# Nanobody design against a bacterial metal-binding protein

Target, a metal-binding protein from bacteria: MIHHKHLTDIELKKLLKNKQIQYAGWLKGKIFGHLKCPSGKKNMSRKTRVFFKSIEEAESLGFRPCAKCMKEAYKTWKTIRNEQK

Starting nanobody, numbered sequentially along the chain: QVQLVESGGGLVQAGGSLRLSCAASGATSSIYLSTWFRQAPGKEREFVAAVRNYNGRETYLPSVKGRFTISRDNAKNTVYLQMSSLKPEDTAVYYCGGLRYSPNDDEPDTTYWGQGTQVTVSS

Folding the sequences together gives this model.
Amino acid sequence: MIHHKHLTDIELKKLLKNKQIQYAGWLKGKIFGHLKCPSGKKNMSRKTRVFFKSIEEAESLGFRPCAKCMKEAYKTWKTIRNEQK
Amino acid sequence: QVQLVESGGGLVQAGGSLRLSCAASGATSSIYLSTWFRQAPGKEREFVAAVRNYNGRETYLPSVKGRFTISRDNAKNTVYLQMSSLKPEDTAVYYCGGLRYSPNDDEPDTTYWGQGTQVTVSS
């Protein structure tokens, strides 16, 4: 997990180009999604944004899929969570 | 495109065992979560089990935990549900699902479903 606040713009571009980050996350909300998610761009800042290479990394750190940009993944996550009561 | 085909359903006595198979074909490398759901007549579709392709982590409906085992054979692109100690309450149509996701915004996420296989458990 990489914190956006620890990156220069050059470092971020390099990570994106090399596909070392492929998802963005909201650290406080524990939500991850597309790098270009409109809700993520509106609701996150450099201080609150984190990055992941993979779904595996995001899920292992307790993040859930975004309900807007990852609708099918979110539906499945919610169903599984509700059945685990 | 991904196609999922279930097999292995049938009639079995209570206490018996069955193994369901879900054969996947097509662009299966984008499937990160494989699932089993079931639906009994007059009921909503119910989650049964899931396995994550990247680490093999298994999740189960509490009422089937310890009786059912989900597994995956990557070489055959096949997901299994081994069912043991079957009860009449397990009677349902069982559906396998594959959750596809790509980080590319031009390829939307989706869930692929099989046609279902009937499991009937008699007393």

All structures and effects on binding described here are computational predictions, not measurements.

## The CDR loops and neighbouring framework

The first variant is Y32→A + T110→V. In the binder, Y32 of CDR1 rests on target I55, while T110 of CDR3 only grazes target E72. The pair is expected to reduce affinity. The binder shifts, leaving A32 near target Q84 and V110 without a steady partner. Lost hydrophobic packing may be responsible, though neither substitution is isolated.

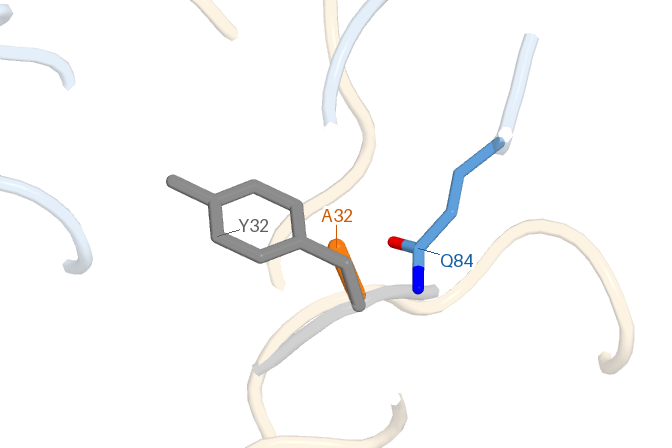
Y32→A near target Q84, with the old side chain gray, the new one orange and target residues blue. Each close-up shows one of several predicted models, with close polar atoms joined by dashes; the text follows the consensus of the predictions, so the two can differ.

Again from the starting sequence, Y54→N + T110→V includes a CDR2 tyrosine that packs against target E56 and hydrogen-bonds to target E59. This variant is predicted to bind much more weakly. No reliable binding geometry emerges, so the new contacts are unknown.

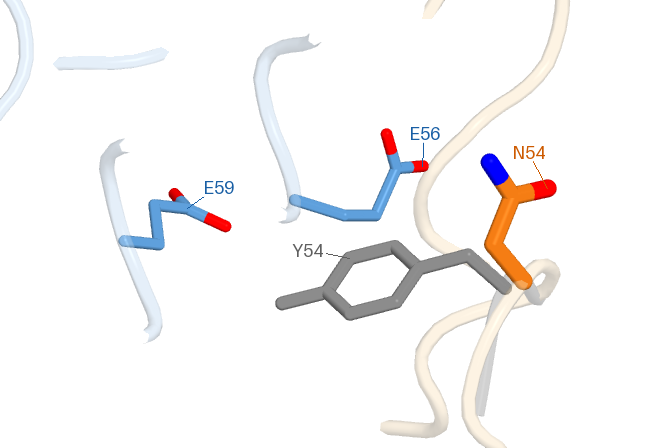
Y54→N with target E56 and E59.

In L33→A + L99→F + S102→N, binder L99 lies against target E72, A73 and T76. L33 brushes target T76 and I80, and S102 brushes target H34. The combination is expected to reduce affinity sharply. The complex is uncertain, and crowding by phenylalanine is only one possible cause.

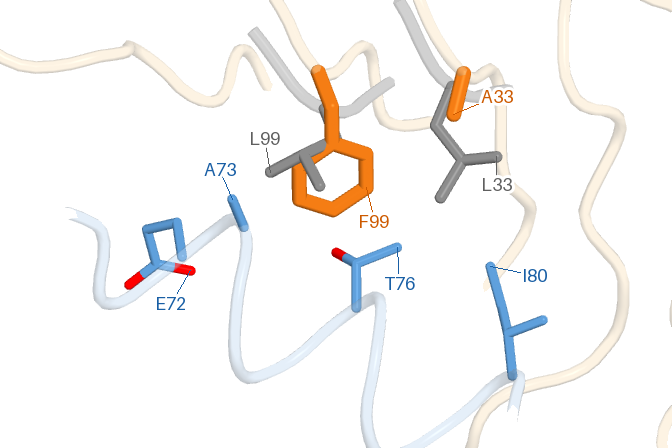
L99→F and L33→A with target E72, A73, T76 and I80.

Y54→N alone replaces the ring that contacts target E56 and E59. Weaker binding is predicted. Asparagine hydrogen-bonds to E56 but appears too short to reach E59. The loss is milder than with T110→V included, suggesting that valine adds a penalty in this background.

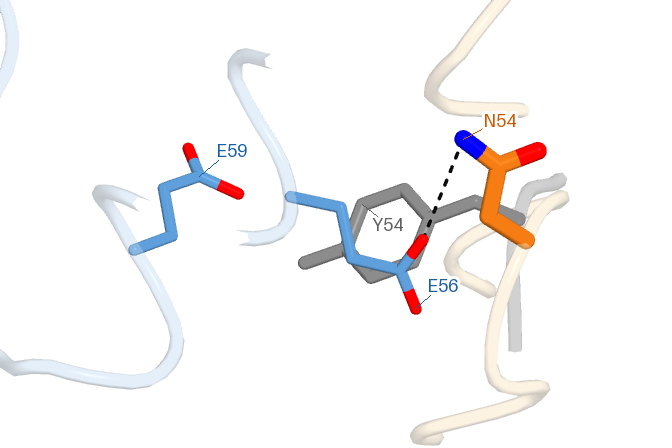
Y54→N beside target E56 and E59.

T59→N alters a CDR2 residue resting on target Q84. Predicted affinity is essentially unchanged, and the substitution is not kept. N59 meets target I80 instead, and gains and losses elsewhere seem to cancel.

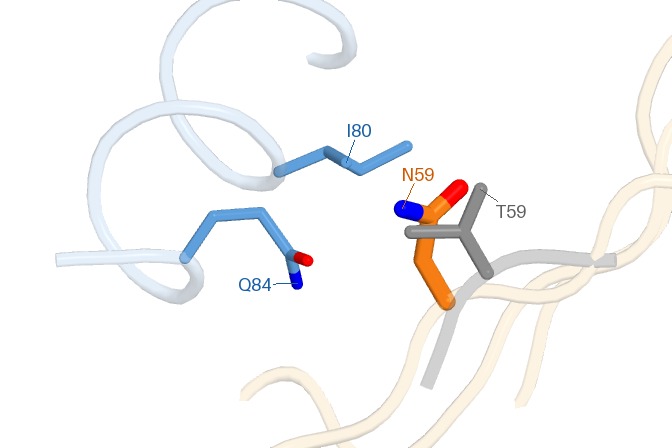
T59→N with target I80 and Q84.

R52→S removes the CDR2 arginine that forms a salt bridge with target E59. The variant is predicted to bind far more weakly and cannot be placed reliably. With the loops as they stand, this charge pair probably helps hold the binder in position.

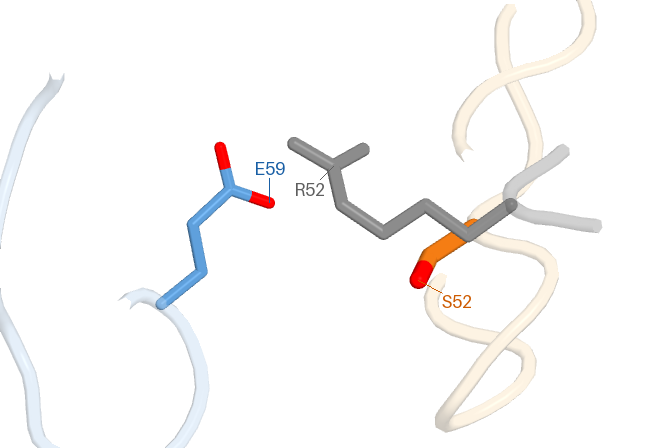
R52→S with target E59.

L33→H replaces the CDR1 leucine that lightly touches target T76 and I80. It is expected to reduce affinity greatly. No dependable structure shows why, though a rigid, mostly neutral polar ring may fit poorly here. The starting sequence remains the working design.

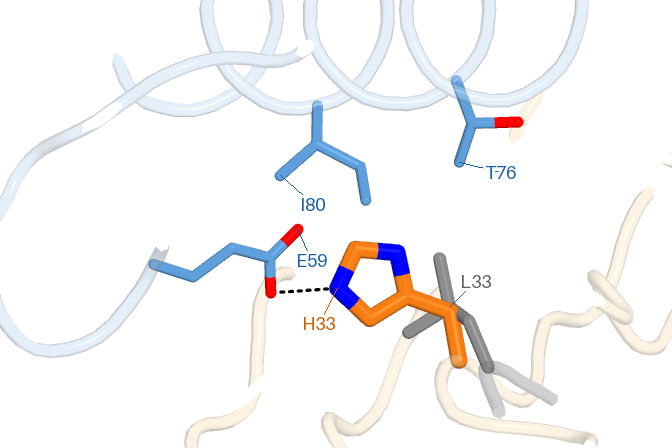
L33→H with target E59, T76 and I80.

## CDR2 and CDR3 around target E56 and H34

N55→L + Y101→P + D105→Y spans CDR2 and CDR3. Binder N55 has no steady partner, and D105 grazes target H34 and K36. Y101 packs against target Y23, H34, I55 and M70, and hydrogen-bonds to H34. The combination is expected to enhance affinity and becomes the working design.

P101 retains only target I55, but Y105 now lies across target H34, K36, C37 and P38. L55 packs against target E56, which also forms backbone hydrogen bonds with binder residues 53 to 55, while Y54 loses its bond to target E59. The new aromatic surface and closer grip on E56 plausibly outweigh the losses, although no single substitution can be credited.

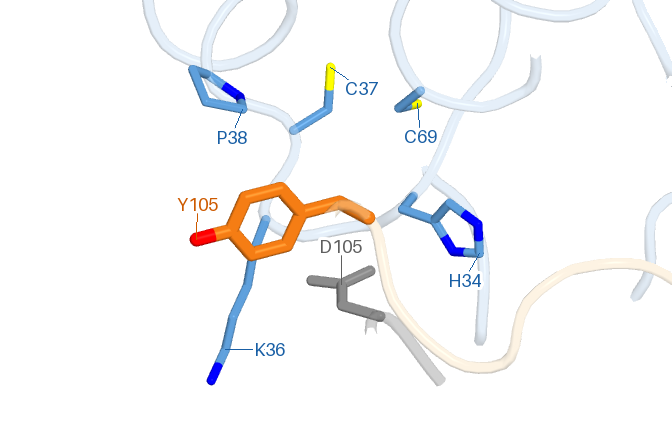
D105→Y with target H34, K36, C37, P38 and C69.

Next comes R52→N + Y54→H + D109→E. Binder R52 and Y54 both contact target E56, and R52 still pairs with target E59. D109 in CDR3 sits against target M70 and E72 and hydrogen-bonds to the backbone of target K71, E72 and A73. Much weaker binding is predicted, with no trustworthy placement. A lost salt bridge or an overlong acidic side chain could each contribute.

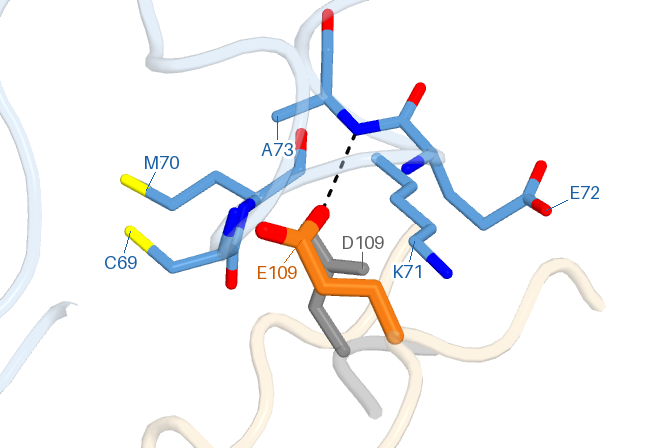
D109→E with target C69 through A73.

T59→N + T110→V changes the threonine now resting on target I80 and Q84 and the one skimming target E72. Affinity is expected to stay about level, so the working design stands. N59 keeps I80 and V110 remains peripheral. Binder R57 gains a salt bridge to target E59, perhaps offset by losses elsewhere.

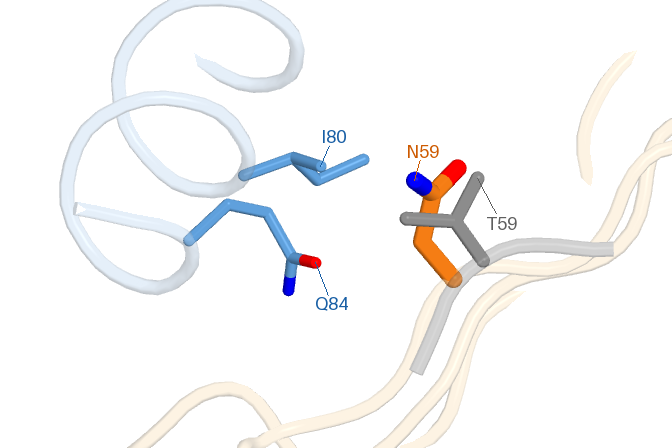
T59→N beside target I80 and Q84.

R52→S + Y54→N shortens both residues, which pack against target E56, and removes the arginine paired with target E59. This variant is predicted to bind more tightly and is carried forward. Both small polar side chains hydrogen-bond to E56, and position 54 keeps its backbone bond. Each substitution is unfavorable alone in the starting sequence, so the benefit probably depends on their pairing, on the altered loops around them, or on both.

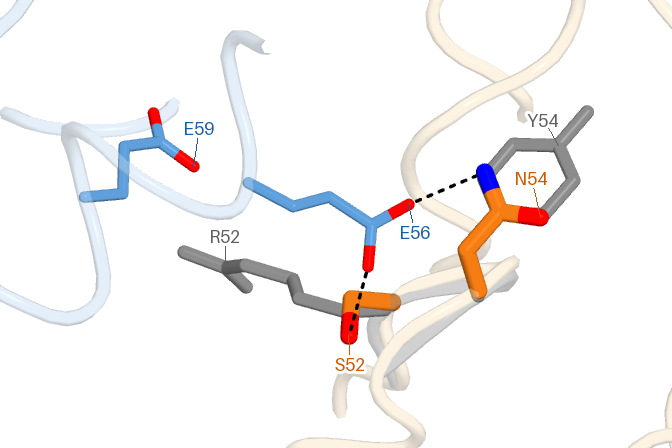
R52→S and Y54→N with target E56 and E59.

## The target loops, the E72 helix and the acidic patch

In T59→I + Y105→F + T111→Y, binder T59 grazes target I80 and Q84, Y105 covers the target's H34 loop, and T111 hydrogen-bonds to target E72. The set is expected to reduce affinity steeply, and the binding geometry is unresolved. Losing the threonine's bond to E72 may matter, but the effects cannot be separated.

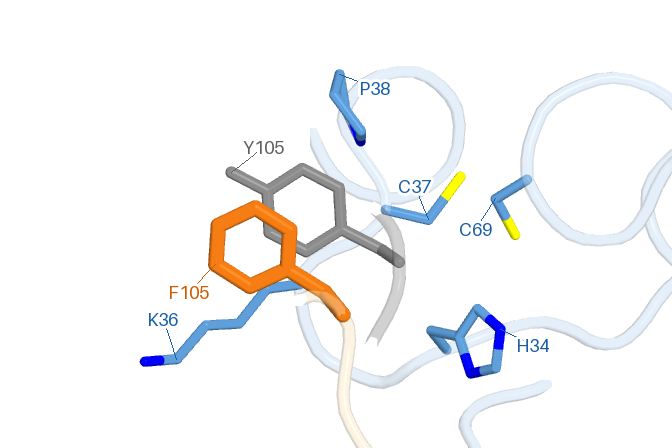
Y105→F with target H34, K36, C37, P38 and C69.

L99→V + D109→N shortens the leucine on target E72 and A73 and neutralizes the aspartate bonded to the target backbone from K71 to A73. The variant is predicted to bind far more weakly. It has no convincing placement, and either reduced packing or lost charge could be responsible.

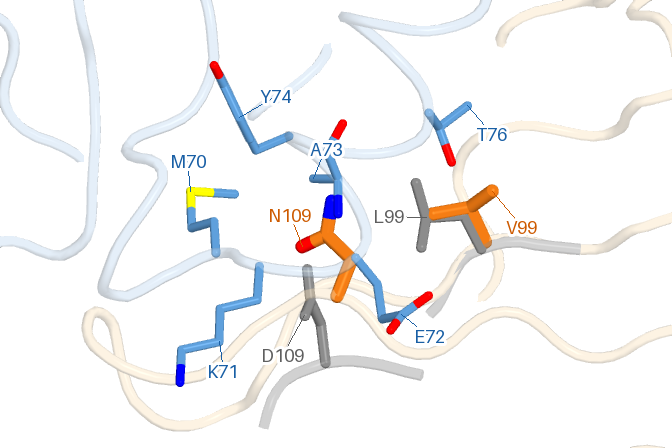
D109→N and L99→V with target M70 through Y74 and T76.

L33→F + L55→Y puts aromatic rings in place of the leucine brushing target T76 and the leucine contacting target E56. A large drop in affinity is predicted. The rings may be too bulky, though the modelled complex is too uncertain to show this.

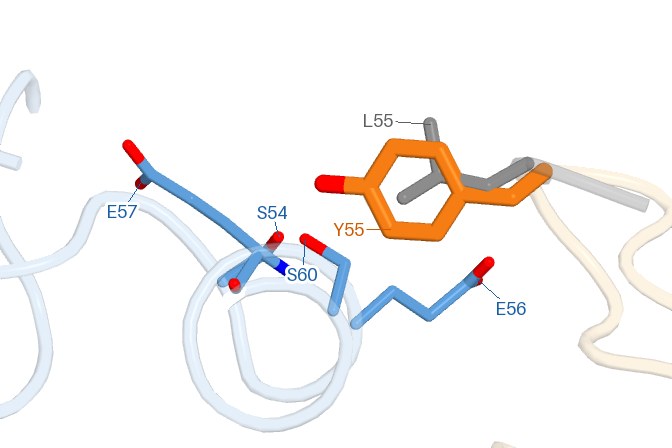
L55→Y with target S54, E56, E57 and S60.

D109→N alone turns the carboxylate facing the target's K71 to A73 backbone into an amide. It is expected to reduce affinity greatly, leaving no reliable pose. The shapes are similar, so the likely requirement is a charged acceptor for the backbone NH groups exposed at the start of this helix.

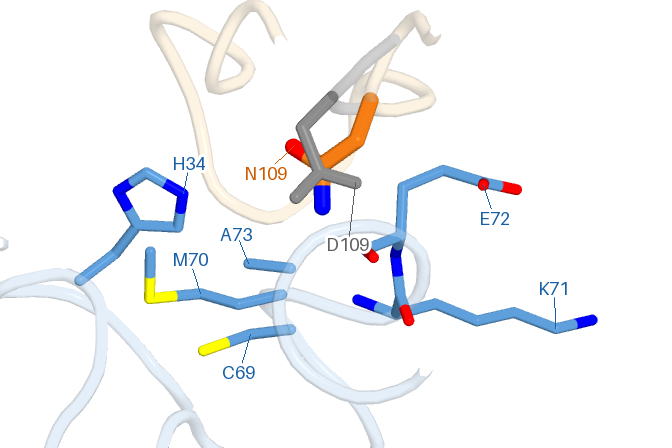
D109→N with target H34 and C69 through A73.

G56→Y adds a large ring where CDR2 just reaches target E56. Binding is predicted to be much weaker. No dependable contacts explain this, but glycine may permit a loop conformation that tyrosine disfavors.

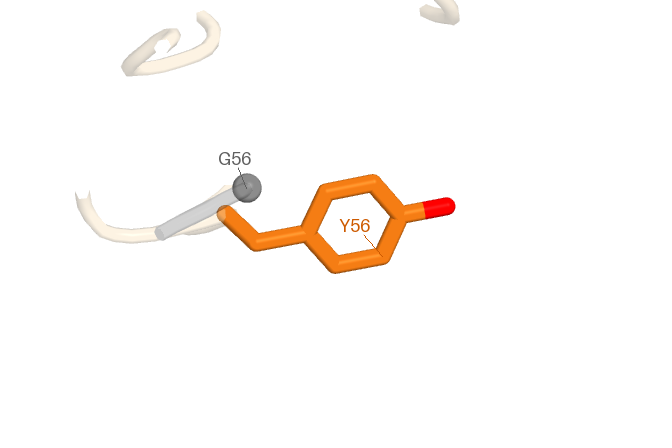
G56→Y, with no target residue close enough to be drawn.

S102→N + Y105→P changes the serine now hydrogen-bonded to target H34 and the tyrosine spread over target H34, K36, C37 and P38. The pair is expected to reduce affinity substantially. N102 merely grazes H34 and P105 keeps only K36, suggesting that CDR3 loses much of its hold on this loop.

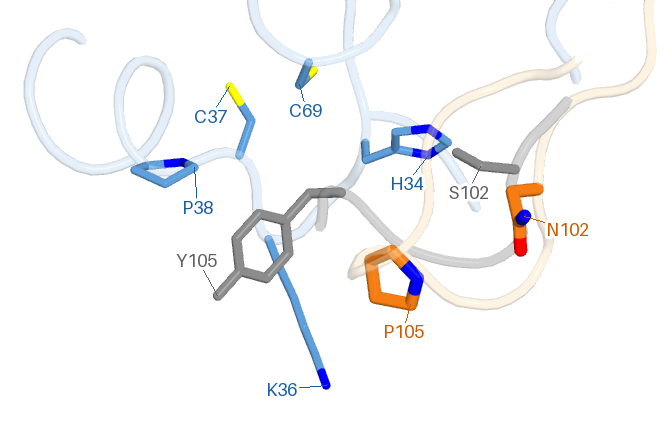
Y105→P and S102→N with target H34, K36, C37, P38 and C69.

The working design is unchanged since R52→S + Y54→N. In it, L33→K replaces the leucine in marginal contact with target T76. The variant is predicted to bind more tightly and is kept. K33 forms a salt bridge with target E59, the former partner of binder R52. Lysine's reach, flexibility and positive charge probably distinguish it from histidine at this position.

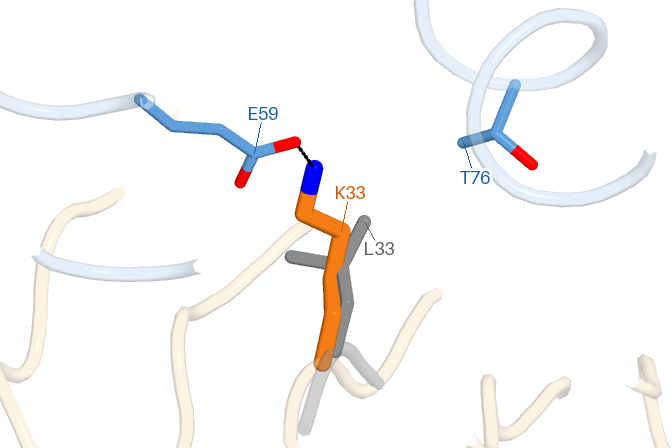
L33→K with target E59 and T76.

## The interface as a whole

The best design carries L33→K + R52→S + Y54→N + N55→L + Y101→P + D105→Y and is predicted to bind far more tightly than the starting nanobody, with a confidently modelled interface.

Final sequence: QVQLVESGGGLVQAGGSLRLSCAASGATSSIYKSTWFRQAPGKEREFVAAVSNNLGRETYLPSVKGRFTISRDNAKNTVYLQMSSLKPEDTAVYYCGGLRPSPNYDEPDTTYWGQGTQVTVSS

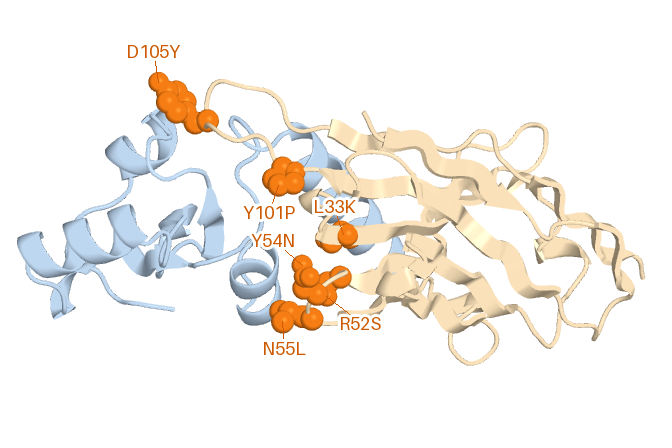
The final complex, with the target pale blue, the binder pale orange and side chains that differ from the start as orange spheres.

At the target's acidic patch, the predictions favor a flexible positive side chain reaching E59, supplied here by binder K33. Around target E56 they favor small hydrogen-bond donors at binder positions 52 and 54, introduced together in a loop containing L55. In CDR3 they favor aspartate at 109 against the target's K71 to A73 backbone, and tyrosine at 105 with serine at 102 against the target's H34 loop. Binder L99 and T111 support the helix contact, Y32 and P101 cover target I55, and framework F37 and F47 rest on target T79 and I80.

The predictions argue against neutralizing binder D109, replacing G56 with a bulky residue, placing histidine at 33, or giving up the contacts of S102 and Y105. Aromatic residues at binder positions 33, 55, 99 and 111 are also suspect, although they appear only in combinations. Context matters throughout: substitutions expected to reduce affinity singly can be favored together once their neighbours change.